Student: The target is a DUF47 family protein from Thermofilum: MSSIPQLVEKIAGMVPGFRGYSGGSLSADDQLIRKKVSLILDEARLRVERLEFNVKRKNVSLGLRLDDLRIELMKASQLLKQPGASSPGKASIDDESLQRLLEEDLKLISTASRIFERVVALTPALEPKEFLEKVNEAISLVVEAENVIRERDNLLKRVLLETP

The starting design is a 69-residue minibinder: SEDDAFALLFIFFAQRVLDAKDTMDPKEYRKQLKAYKKFLKKSRKKVKDENIAAQIDDMLAMIDEALAQ

Modelled complex:
Amino acid sequence: MSSIPQLVEKIAGMVPGFRGYSGGSLSADDQLIRKKVSLILDEARLRVERLEFNVKRKNVSLGLRLDDLRIELMKASQLLKQPGASSPGKASIDDESLQRLLEEDLKLISTASRIFERVVALTPALEPKEFLEKVNEAISLVVEAENVIRERDNLLKRVLLETP
Amino acid sequence: SEDDAFALLFIFFAQRVLDAKDTMDPKEYRKQLKAYKKFLKKSRKKVKDENIAAQIDDMLAMIDEALAQ
């Protein structure tokens, strides 16, 4: 289990400007995480859109599965674009909740990076069975990202309700 | 691998910063390029895919050129 300083260091190494939710930065850091991950998911979606255009001409069923991936990416990105934490800068967070939030951040960023890698690896040169397997894996990762986003949002809501 | 995945992300974001030269605050522009240079140097030691390694080298050269201005 990583310590709070270790988790902050890991995330800051991937997200420039991340302050670890310190000193009243809860809203700013939340927005930074949400923006960074949504940019990753939106780029993945655009790449899937370009790939879908080329693939569906040769294999309609693969194109339809790519469309499923595009829709799932759009759903996950929209969850991140909903209003996040809104704090006047005096919000405090206990160490247990902070550790949970940082663990969710790291998991979300890691999952998003794996989605991006899977999408970059998709090419029309793949055999149809392998292509479909990789698309299905990417969809599963996007669903996992959605679950992490929802868990993260629930945690933030509880923290804000407990903060005067 | 996870290292390869993070390298691809750093390349992508570094390119976005380079493309924002004329619209980003000059101090923030240089700060972000320096941050992604550091991330890419770290990733260069960890990646296993030769094509990704070459893309890192190309991006590092582009960042160095941009910072030299």
């Amino acid at each position: 289990m990583s310590s709070i300083p270790q988790l902050v260091e890991k995330i800051a190494g991937m997200v420039p400007g991340f302050r670890g939710y310190s000193g009243g930065s809860l809203s700013a850091d939340d927005q930074l995480i949400r923006k960074k991950v949504s940019l990753i998911l939106d780029e993945a979606r655009l790449r899937v859109e370009r790939l879908e255009f080329n693939v569906k001409r040769k294999n309609v069923s693969l194109g339809l599965r790519l469309d499923d991936l595009r829709i799932e990416l759009m759903k996950a990105s929209q969850l991140l674009k909903q209003p996040g934490a809104s704090s006047p800068g005096k919000a405090s967070i206990d160490d247990e909740s902070l550790q949970r939030l940082l663990e969710e951040d790291l998991k979300l960023i890691s999952t998003a990076s794996r989605i991006f890698e899977r999408v970059v690896a998709l090419t029309p040169a793949l055999e149809p069975k392998e292509f479909l397997e990789k698309v299905n894996e990417a969809i599963s990762l996007v669903v996992e990202a959605e679950n992490v986003i929802r868990e993260r949002d629930n945690l933030l809501k509880r923290v804000l309700l407990e903060t005067p | 691998s996870e290292d390869d995945a993070f390298a691809l992300l750093f390349i992508f974001f570094a390119q976005r910063v380079l493309d924002a030269k004329d619209t980003m605050d000059p101090k923030e522009y240089r700060k972000q390029l320096k941050a992604y240079k550091k991330f890419l140097k770290k990733s260069r030691k960890k990646v296993k895919d030769e094509n990704i390694a070459a893309q890192i080298d190309d991006m590092l050269a582009m960042i160095d050129e941009a910072l030299a201005q």

Where do they meet?

Tutor: On a mostly helical face of the target. The binder's first helix lays Phe6, Leu8, Leu9, Phe10, Phe12 and Phe13 across a patch that includes target Met14, Leu39, Ile40 and Phe116. Its second helix sets Tyr36 and Phe39 against Pro16, in a target loop. Every structure and outcome here is a computer prediction, not a measurement.

Student: Should phenylalanine 10 to leucine, with arginine 16 to lysine, go into affinity maturation?

Tutor: Yes; the pair is predicted to boost binding, and this mutant becomes the current lead. In the first helix, Leu10 keeps the ring's contact with target Met14, while Lys16 gives up a faint touch on target Leu39. Neighbouring contacts shift too, so neither mutation can take the credit alone.

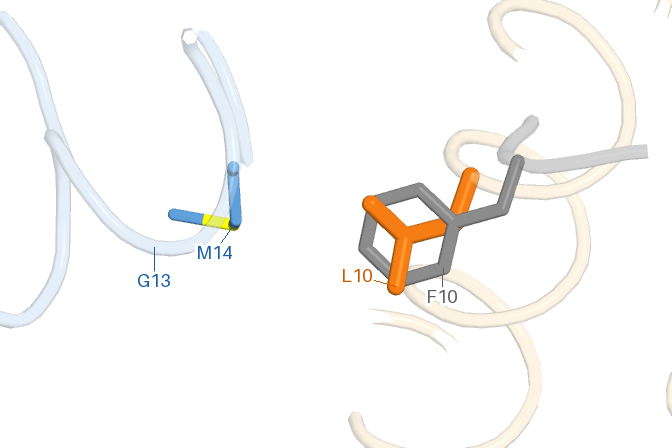
Phenylalanine 10 to leucine, with the old side chain gray, the new one orange, and target Gly13 and Met14 blue. These views use one predicted model apiece and draw its polar contacts as dashes; the text counts only contacts that most of the models share.

Student: Is predicted binding better after phenylalanine 39 to tyrosine and lysine 42 to asparagine, or not?

Tutor: It's predicted to be worse. Tyr39 gains a hydrogen bond to the backbone of target Ala12 but leaves Met14, and Asn42 loses lysine's marginal contact with target Glu9. Either second-helix change could be responsible.

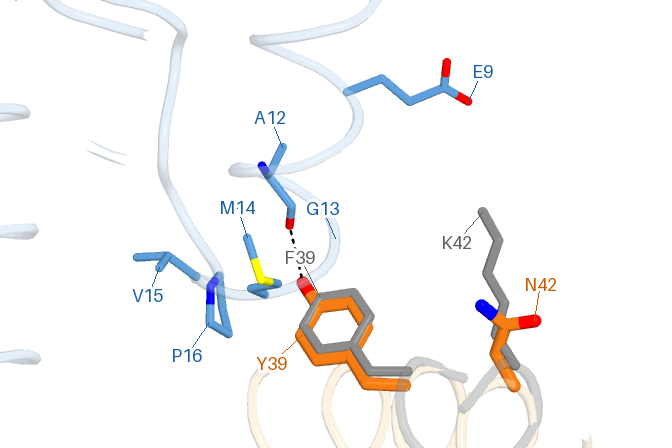
Phenylalanine 39 to tyrosine and lysine 42 to asparagine, with target Glu9, Ala12, Met14 and Pro16.

Student: Say whether phenylalanine 39 to serine raises predicted binding.

Tutor: It does, by a large computed margin, making this the current lead. The ring lay against target Gly13, Met14 and Pro16; serine instead hydrogen-bonds to the Gly13 backbone. A small polar group may suit this stretch of backbone better than either aromatic ring.

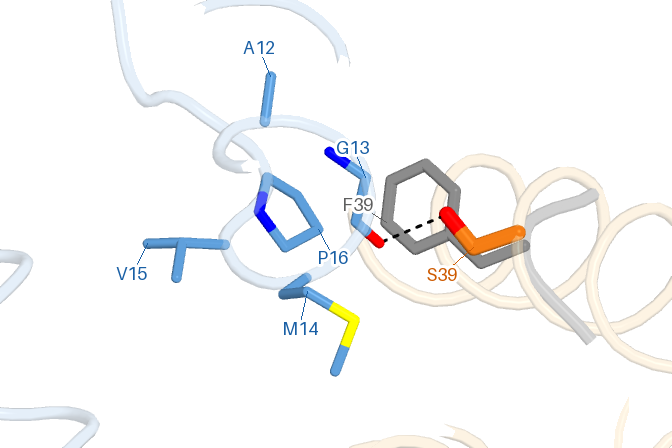
Phenylalanine 39 to serine, with target Gly13, Met14 and Pro16.

Student: Does lysine 42 to arginine reduce the modelled affinity?

Tutor: No, the prediction stays about level, and the lead keeps lysine. Both side chains form a salt bridge with target Glu9, so either positive group seems to serve.

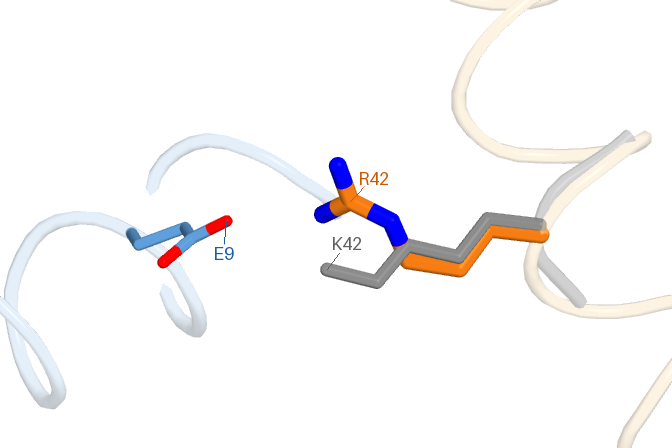
Lysine 42 to arginine, with target Glu9.

Student: Phenylalanine 12 to tyrosine plus phenylalanine 13 to leucine: good idea or bad?

Tutor: Bad; predicted binding drops sharply. Both first-helix rings touched target Leu39 and Ile40, and neither replacement does. Tyr12 adds a hydrogen bond to target Glu43, apparently too little to repay the lost hydrophobic contact.

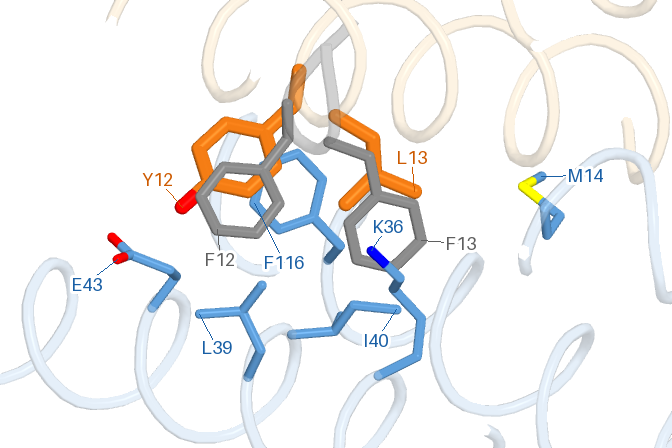
Phenylalanine 12 to tyrosine and phenylalanine 13 to leucine, with target Lys36, Leu39, Ile40 and Glu43.

Student: Should leucine 9 to glutamine be carried forward?

Tutor: No; it is expected to undermine binding. Leu9 sits against target Met14, Ile40 and Ser113. Glutamine keeps Ile40, reaches Phe116 and hydrogen-bonds to target Lys36, but leaves Met14, while binder Leu10 and Phe12 also lose contacts. A polar amide probably fits this greasy patch poorly.

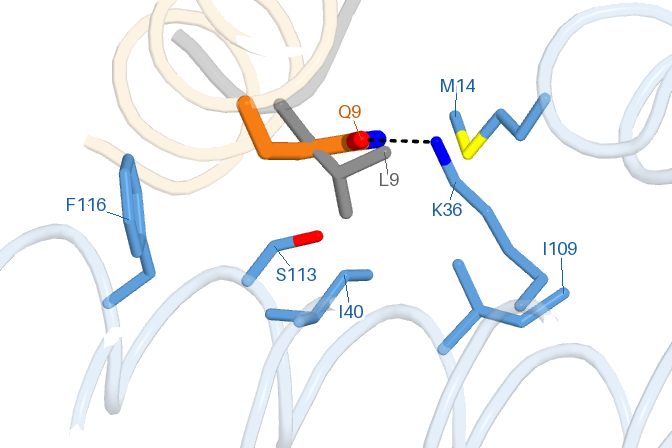
Leucine 9 to glutamine, with target Met14, Lys36, Ile40 and Phe116.

Student: Is modelled binding better after glutamine 32 to methionine?

Tutor: Not better; it's computed to be about unchanged, so glutamine stays. This second-helix position goes from grazing target Pro16 to resting on it, with no evident benefit.

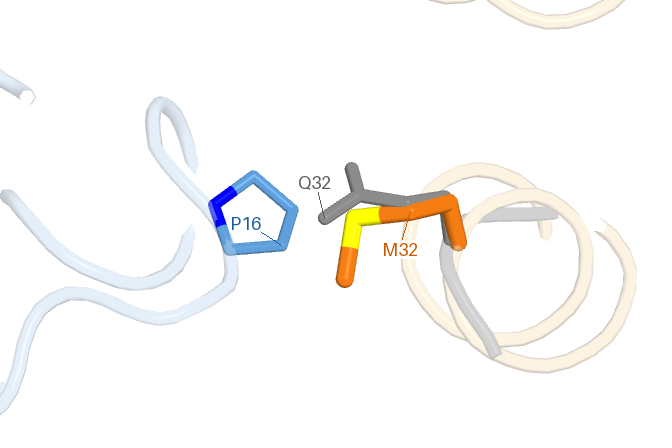
Glutamine 32 to methionine, with target Pro16.

Student: Tell me whether leucine 9 to valine raises predicted binding.

Tutor: It does, greatly in the prediction, and this mutant becomes the current lead. Val9 keeps target Met14, Ile40 and Ser113 and adds Phe116, though binder Phe12 loses Ile40. Glutamine also reached Phe116, so the likely advantage is a compact, nonpolar fit rather than that contact alone.

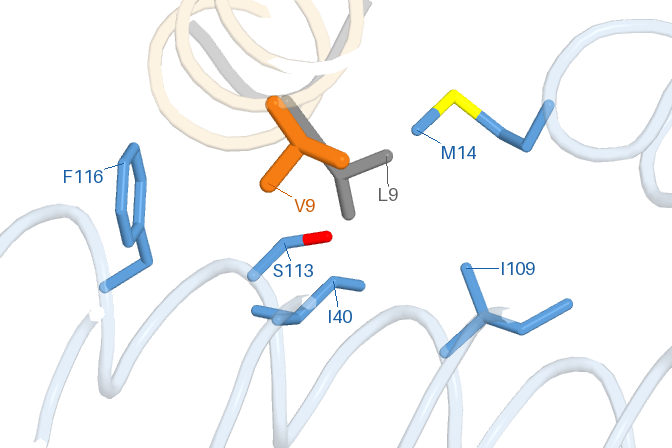
Leucine 9 to valine, with target Met14, Ile40, Ser113 and Phe116.

Student: Does phenylalanine 12 to tyrosine, alone, reduce computed affinity?

Tutor: Yes, it is predicted to reduce it. The hydroxyl again bonds to target Glu43, but the ring leaves Leu39, and binder Leu8, Phe13 and Ala35 lose contacts. Accommodating the hydroxyl may disturb the surrounding fit.

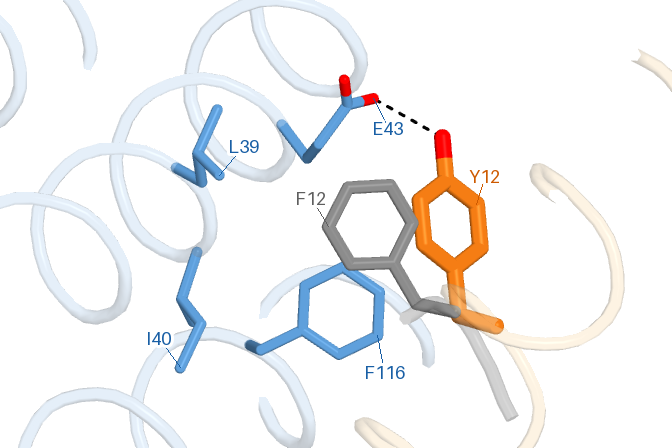
Phenylalanine 12 to tyrosine, with target Leu39, Glu43 and Phe116.

Student: Alanine 5 to histidine with alanine 35 to leucine: good idea or bad?

Tutor: Bad; modelled binding drops. In the first helix, His5 still meets target Ser113, Arg114 and Glu117, and in the second, Leu35 still meets target Pro16. Added bulk is a possible cause, but the contacts don't explain the loss.

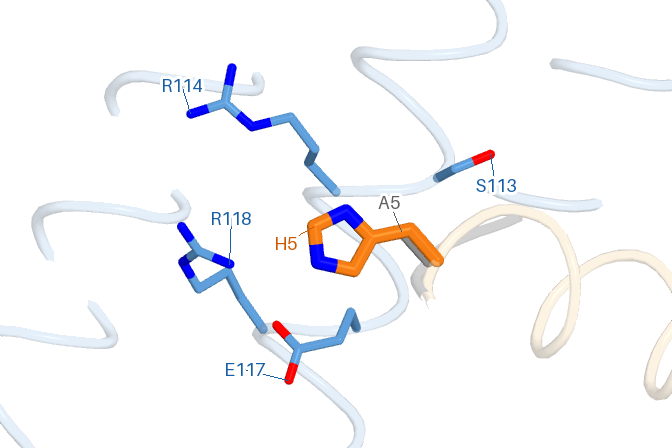
Alanine 5 to histidine, with target Ser113, Arg114 and Glu117.

Student: Should leucine 8 to glycine and tyrosine 36 to serine go into affinity maturation?

Tutor: No; together they are predicted to undermine binding severely. Leu8 covered target Phe116 and Glu117, while Tyr36 lay on target Pro16 and hydrogen-bonded to target Lys36. The mutant cannot be placed reliably, so its contacts are unknown. Trimming both side chains probably removes support from both helices, and glycine may also loosen the first.

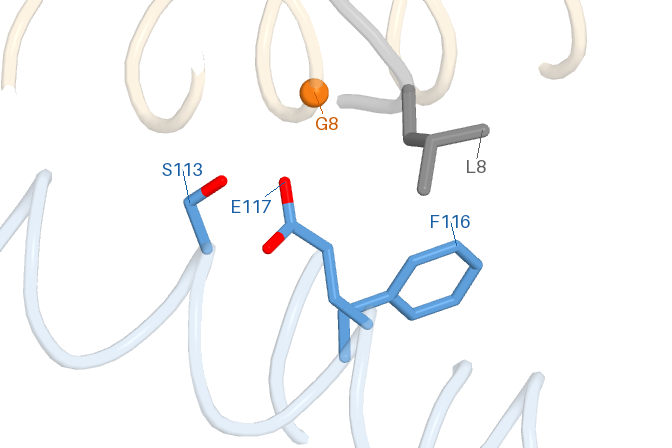
Leucine 8 to glycine, with target Ser113, Phe116 and Glu117.

Student: Is predicted binding better after phenylalanine 6 to lysine, or not?

Tutor: Not better; the prediction is much the same, and the lead stands. This first-helix ring touched target Met14, Ile109, Ser110 and Ser113. Lysine keeps only Met14, suggesting the others are dispensable here.

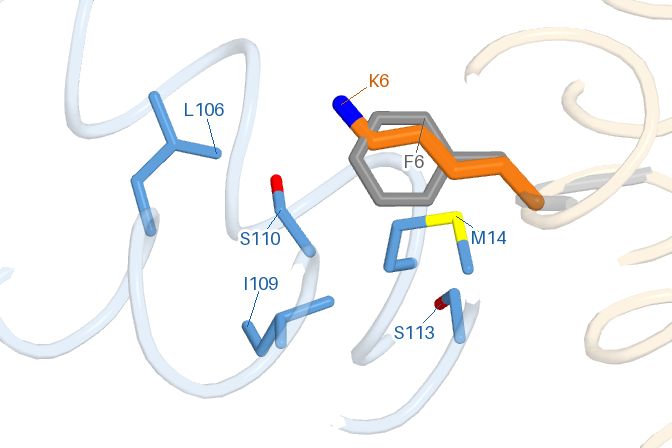
Phenylalanine 6 to lysine, with target Met14, Ile109, Ser110 and Ser113.

Student: Say whether glutamate 2 to tyrosine with leucine 10 to histidine raises modelled binding.

Tutor: It doesn't; predicted binding falls steeply. Near the start of the first helix, Tyr2 trades a hydrogen bond to target Ser110 for simple packing. His10 still touches target Met14 but is more polar, and binder Leu8, Phe12 and Phe13 lose contacts. The two effects cannot be separated.

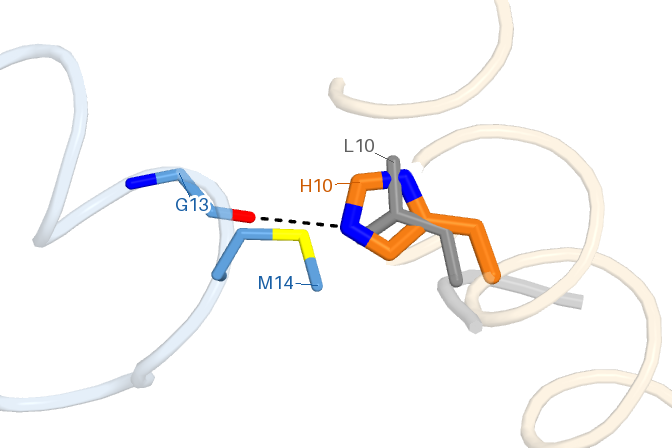
Leucine 10 to histidine, with target Gly13 and Met14.

Student: Does alanine 35 to serine reduce expected affinity?

Tutor: No, it leaves the prediction about as is, and alanine stays. Both rest on target Pro16, so a small side chain seems acceptable with or without a hydroxyl.

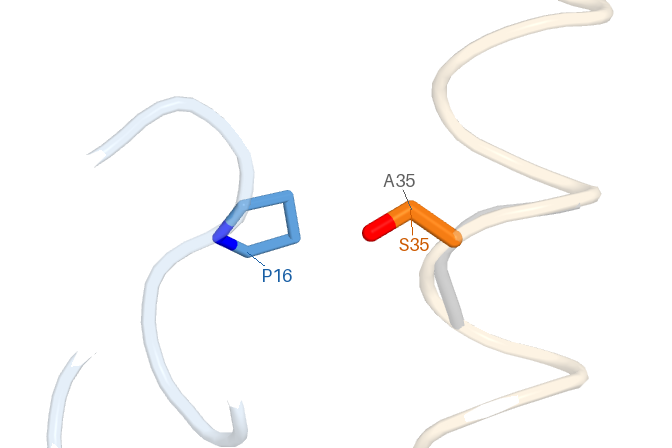
Alanine 35 to serine, with target Pro16.

Student: Phenylalanine 13 to serine: good idea or bad?

Tutor: Neither, really. Predicted binding holds steady, and the lead keeps its ring. Serine exchanges packing against target Lys36, Leu39 and Ile40 for a hydrogen bond to that lysine, which may compensate.

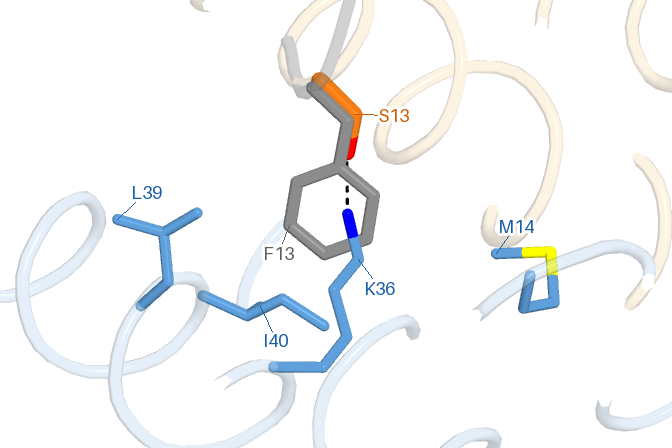
Phenylalanine 13 to serine, with target Lys36, Leu39 and Ile40.

Student: Should alanine 5 to asparagine be carried forward?

Tutor: It's optional, and left out; computed binding seems unaffected. Asn5 keeps target Ser113 and Glu117 while losing Arg114, so this position appears to tolerate somewhat more bulk.

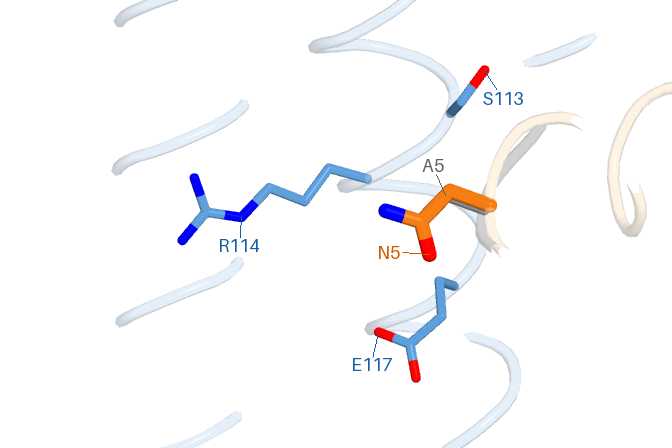
Alanine 5 to asparagine, with target Ser113, Arg114 and Glu117.

Student: Is modelled binding better after aspartate 4 to asparagine?

Tutor: No, it's predicted to be about unchanged, so aspartate stays. In the first helix, Asp4 puts a negative charge near target Glu117. Neutral asparagine only brushes that residue, and the repulsion it removes is presumably weak.

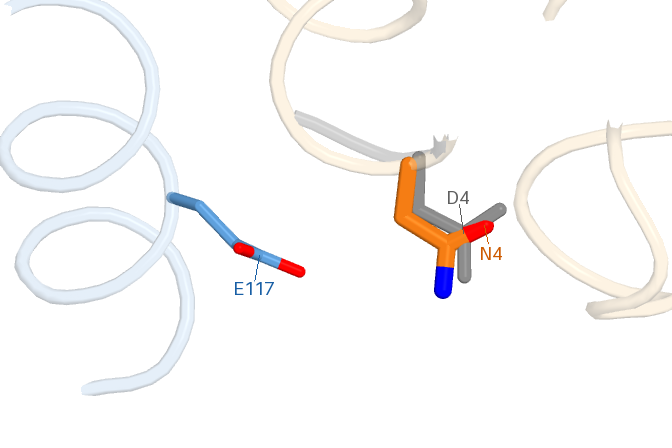
Aspartate 4 to asparagine, with target Glu117.

Student: Tell me whether phenylalanine 6 to leucine raises predicted binding.

Tutor: It doesn't; computed binding is flat, and the lead stands. Like lysine, leucine keeps only target Met14, again suggesting that the ring's wider reach adds little.

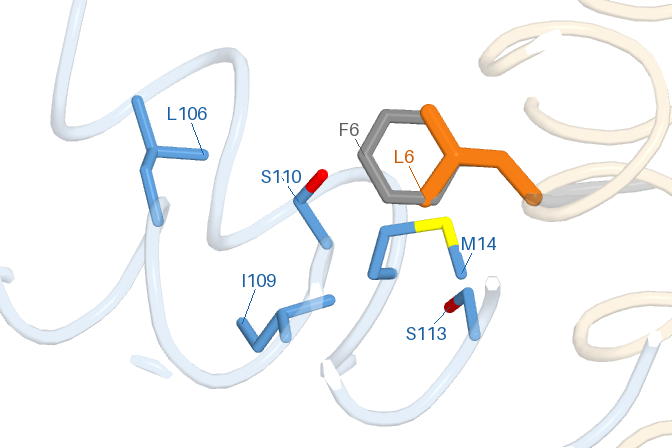
Phenylalanine 6 to leucine, with target Met14, Ile109, Ser110 and Ser113.

Student: Does phenylalanine 12 to methionine with lysine 16 to serine reduce modelled affinity?

Tutor: No, the prediction stays about level, and neither is adopted. Met12 keeps target Glu43 and Phe116 and swaps Leu39 for Ile40, while Ser16 loses a glancing contact with target Leu39. A flexible nonpolar chain seems able to replace the ring, at least in this pairing.

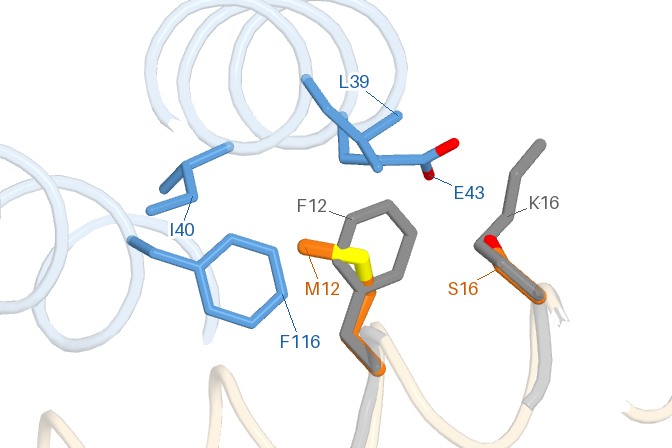
Phenylalanine 12 to methionine and lysine 16 to serine, with target Leu39, Ile40, Glu43 and Phe116.

Student: Which design ranks best overall?

Tutor: The one combining leucine 9 to valine, phenylalanine 10 to leucine, arginine 16 to lysine and phenylalanine 39 to serine. Its interface is confidently modelled, and it is predicted to bind far better than the start: SEDDAFALVLIFFAQKVLDAKDTMDPKEYRKQLKAYKKSLKKSRKKVKDENIAAQIDDMLAMIDEALAQ

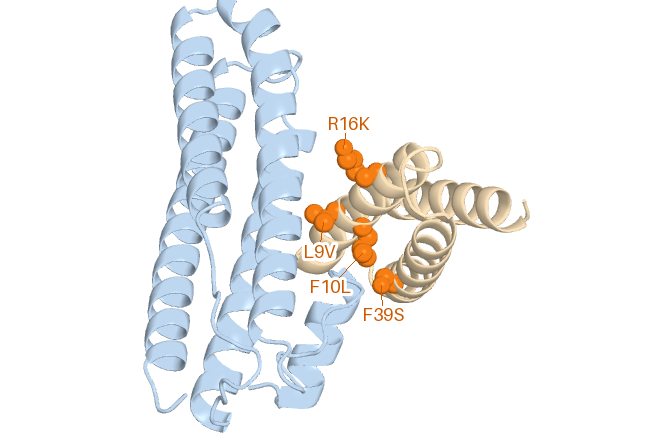
The final complex, with the target pale blue, the binder pale orange and side chains that differ from the start as orange spheres.

Student: What does this target want from a binder?

Tutor: The predictions favor a nonpolar first-helix face over target Met14, Leu39, Ile40 and Phe116, with compact valine at binder position 9 and phenylalanine, or perhaps methionine, at 12. Leu10 suits that face, though its gain comes paired with Lys16. On the second helix, they favor small Ser39 bonding to the backbone of target Gly13.

Binder Leu8 and Tyr36 look worth keeping, as do Glu2 and Leu10, although that evidence comes from double mutants. Positions 4, 5, 6, 13, 32 and 35 tolerate the single changes tried, and 42 takes lysine or arginine opposite target Glu9.

The predictions disfavor glutamine at 9, tyrosine at 12, an aromatic ring at 39, and enlarging 5 and 35 together. A new hydrogen bond is no guarantee of improvement: at positions 9 and 12, the predictions favor preserving the hydrophobic fit.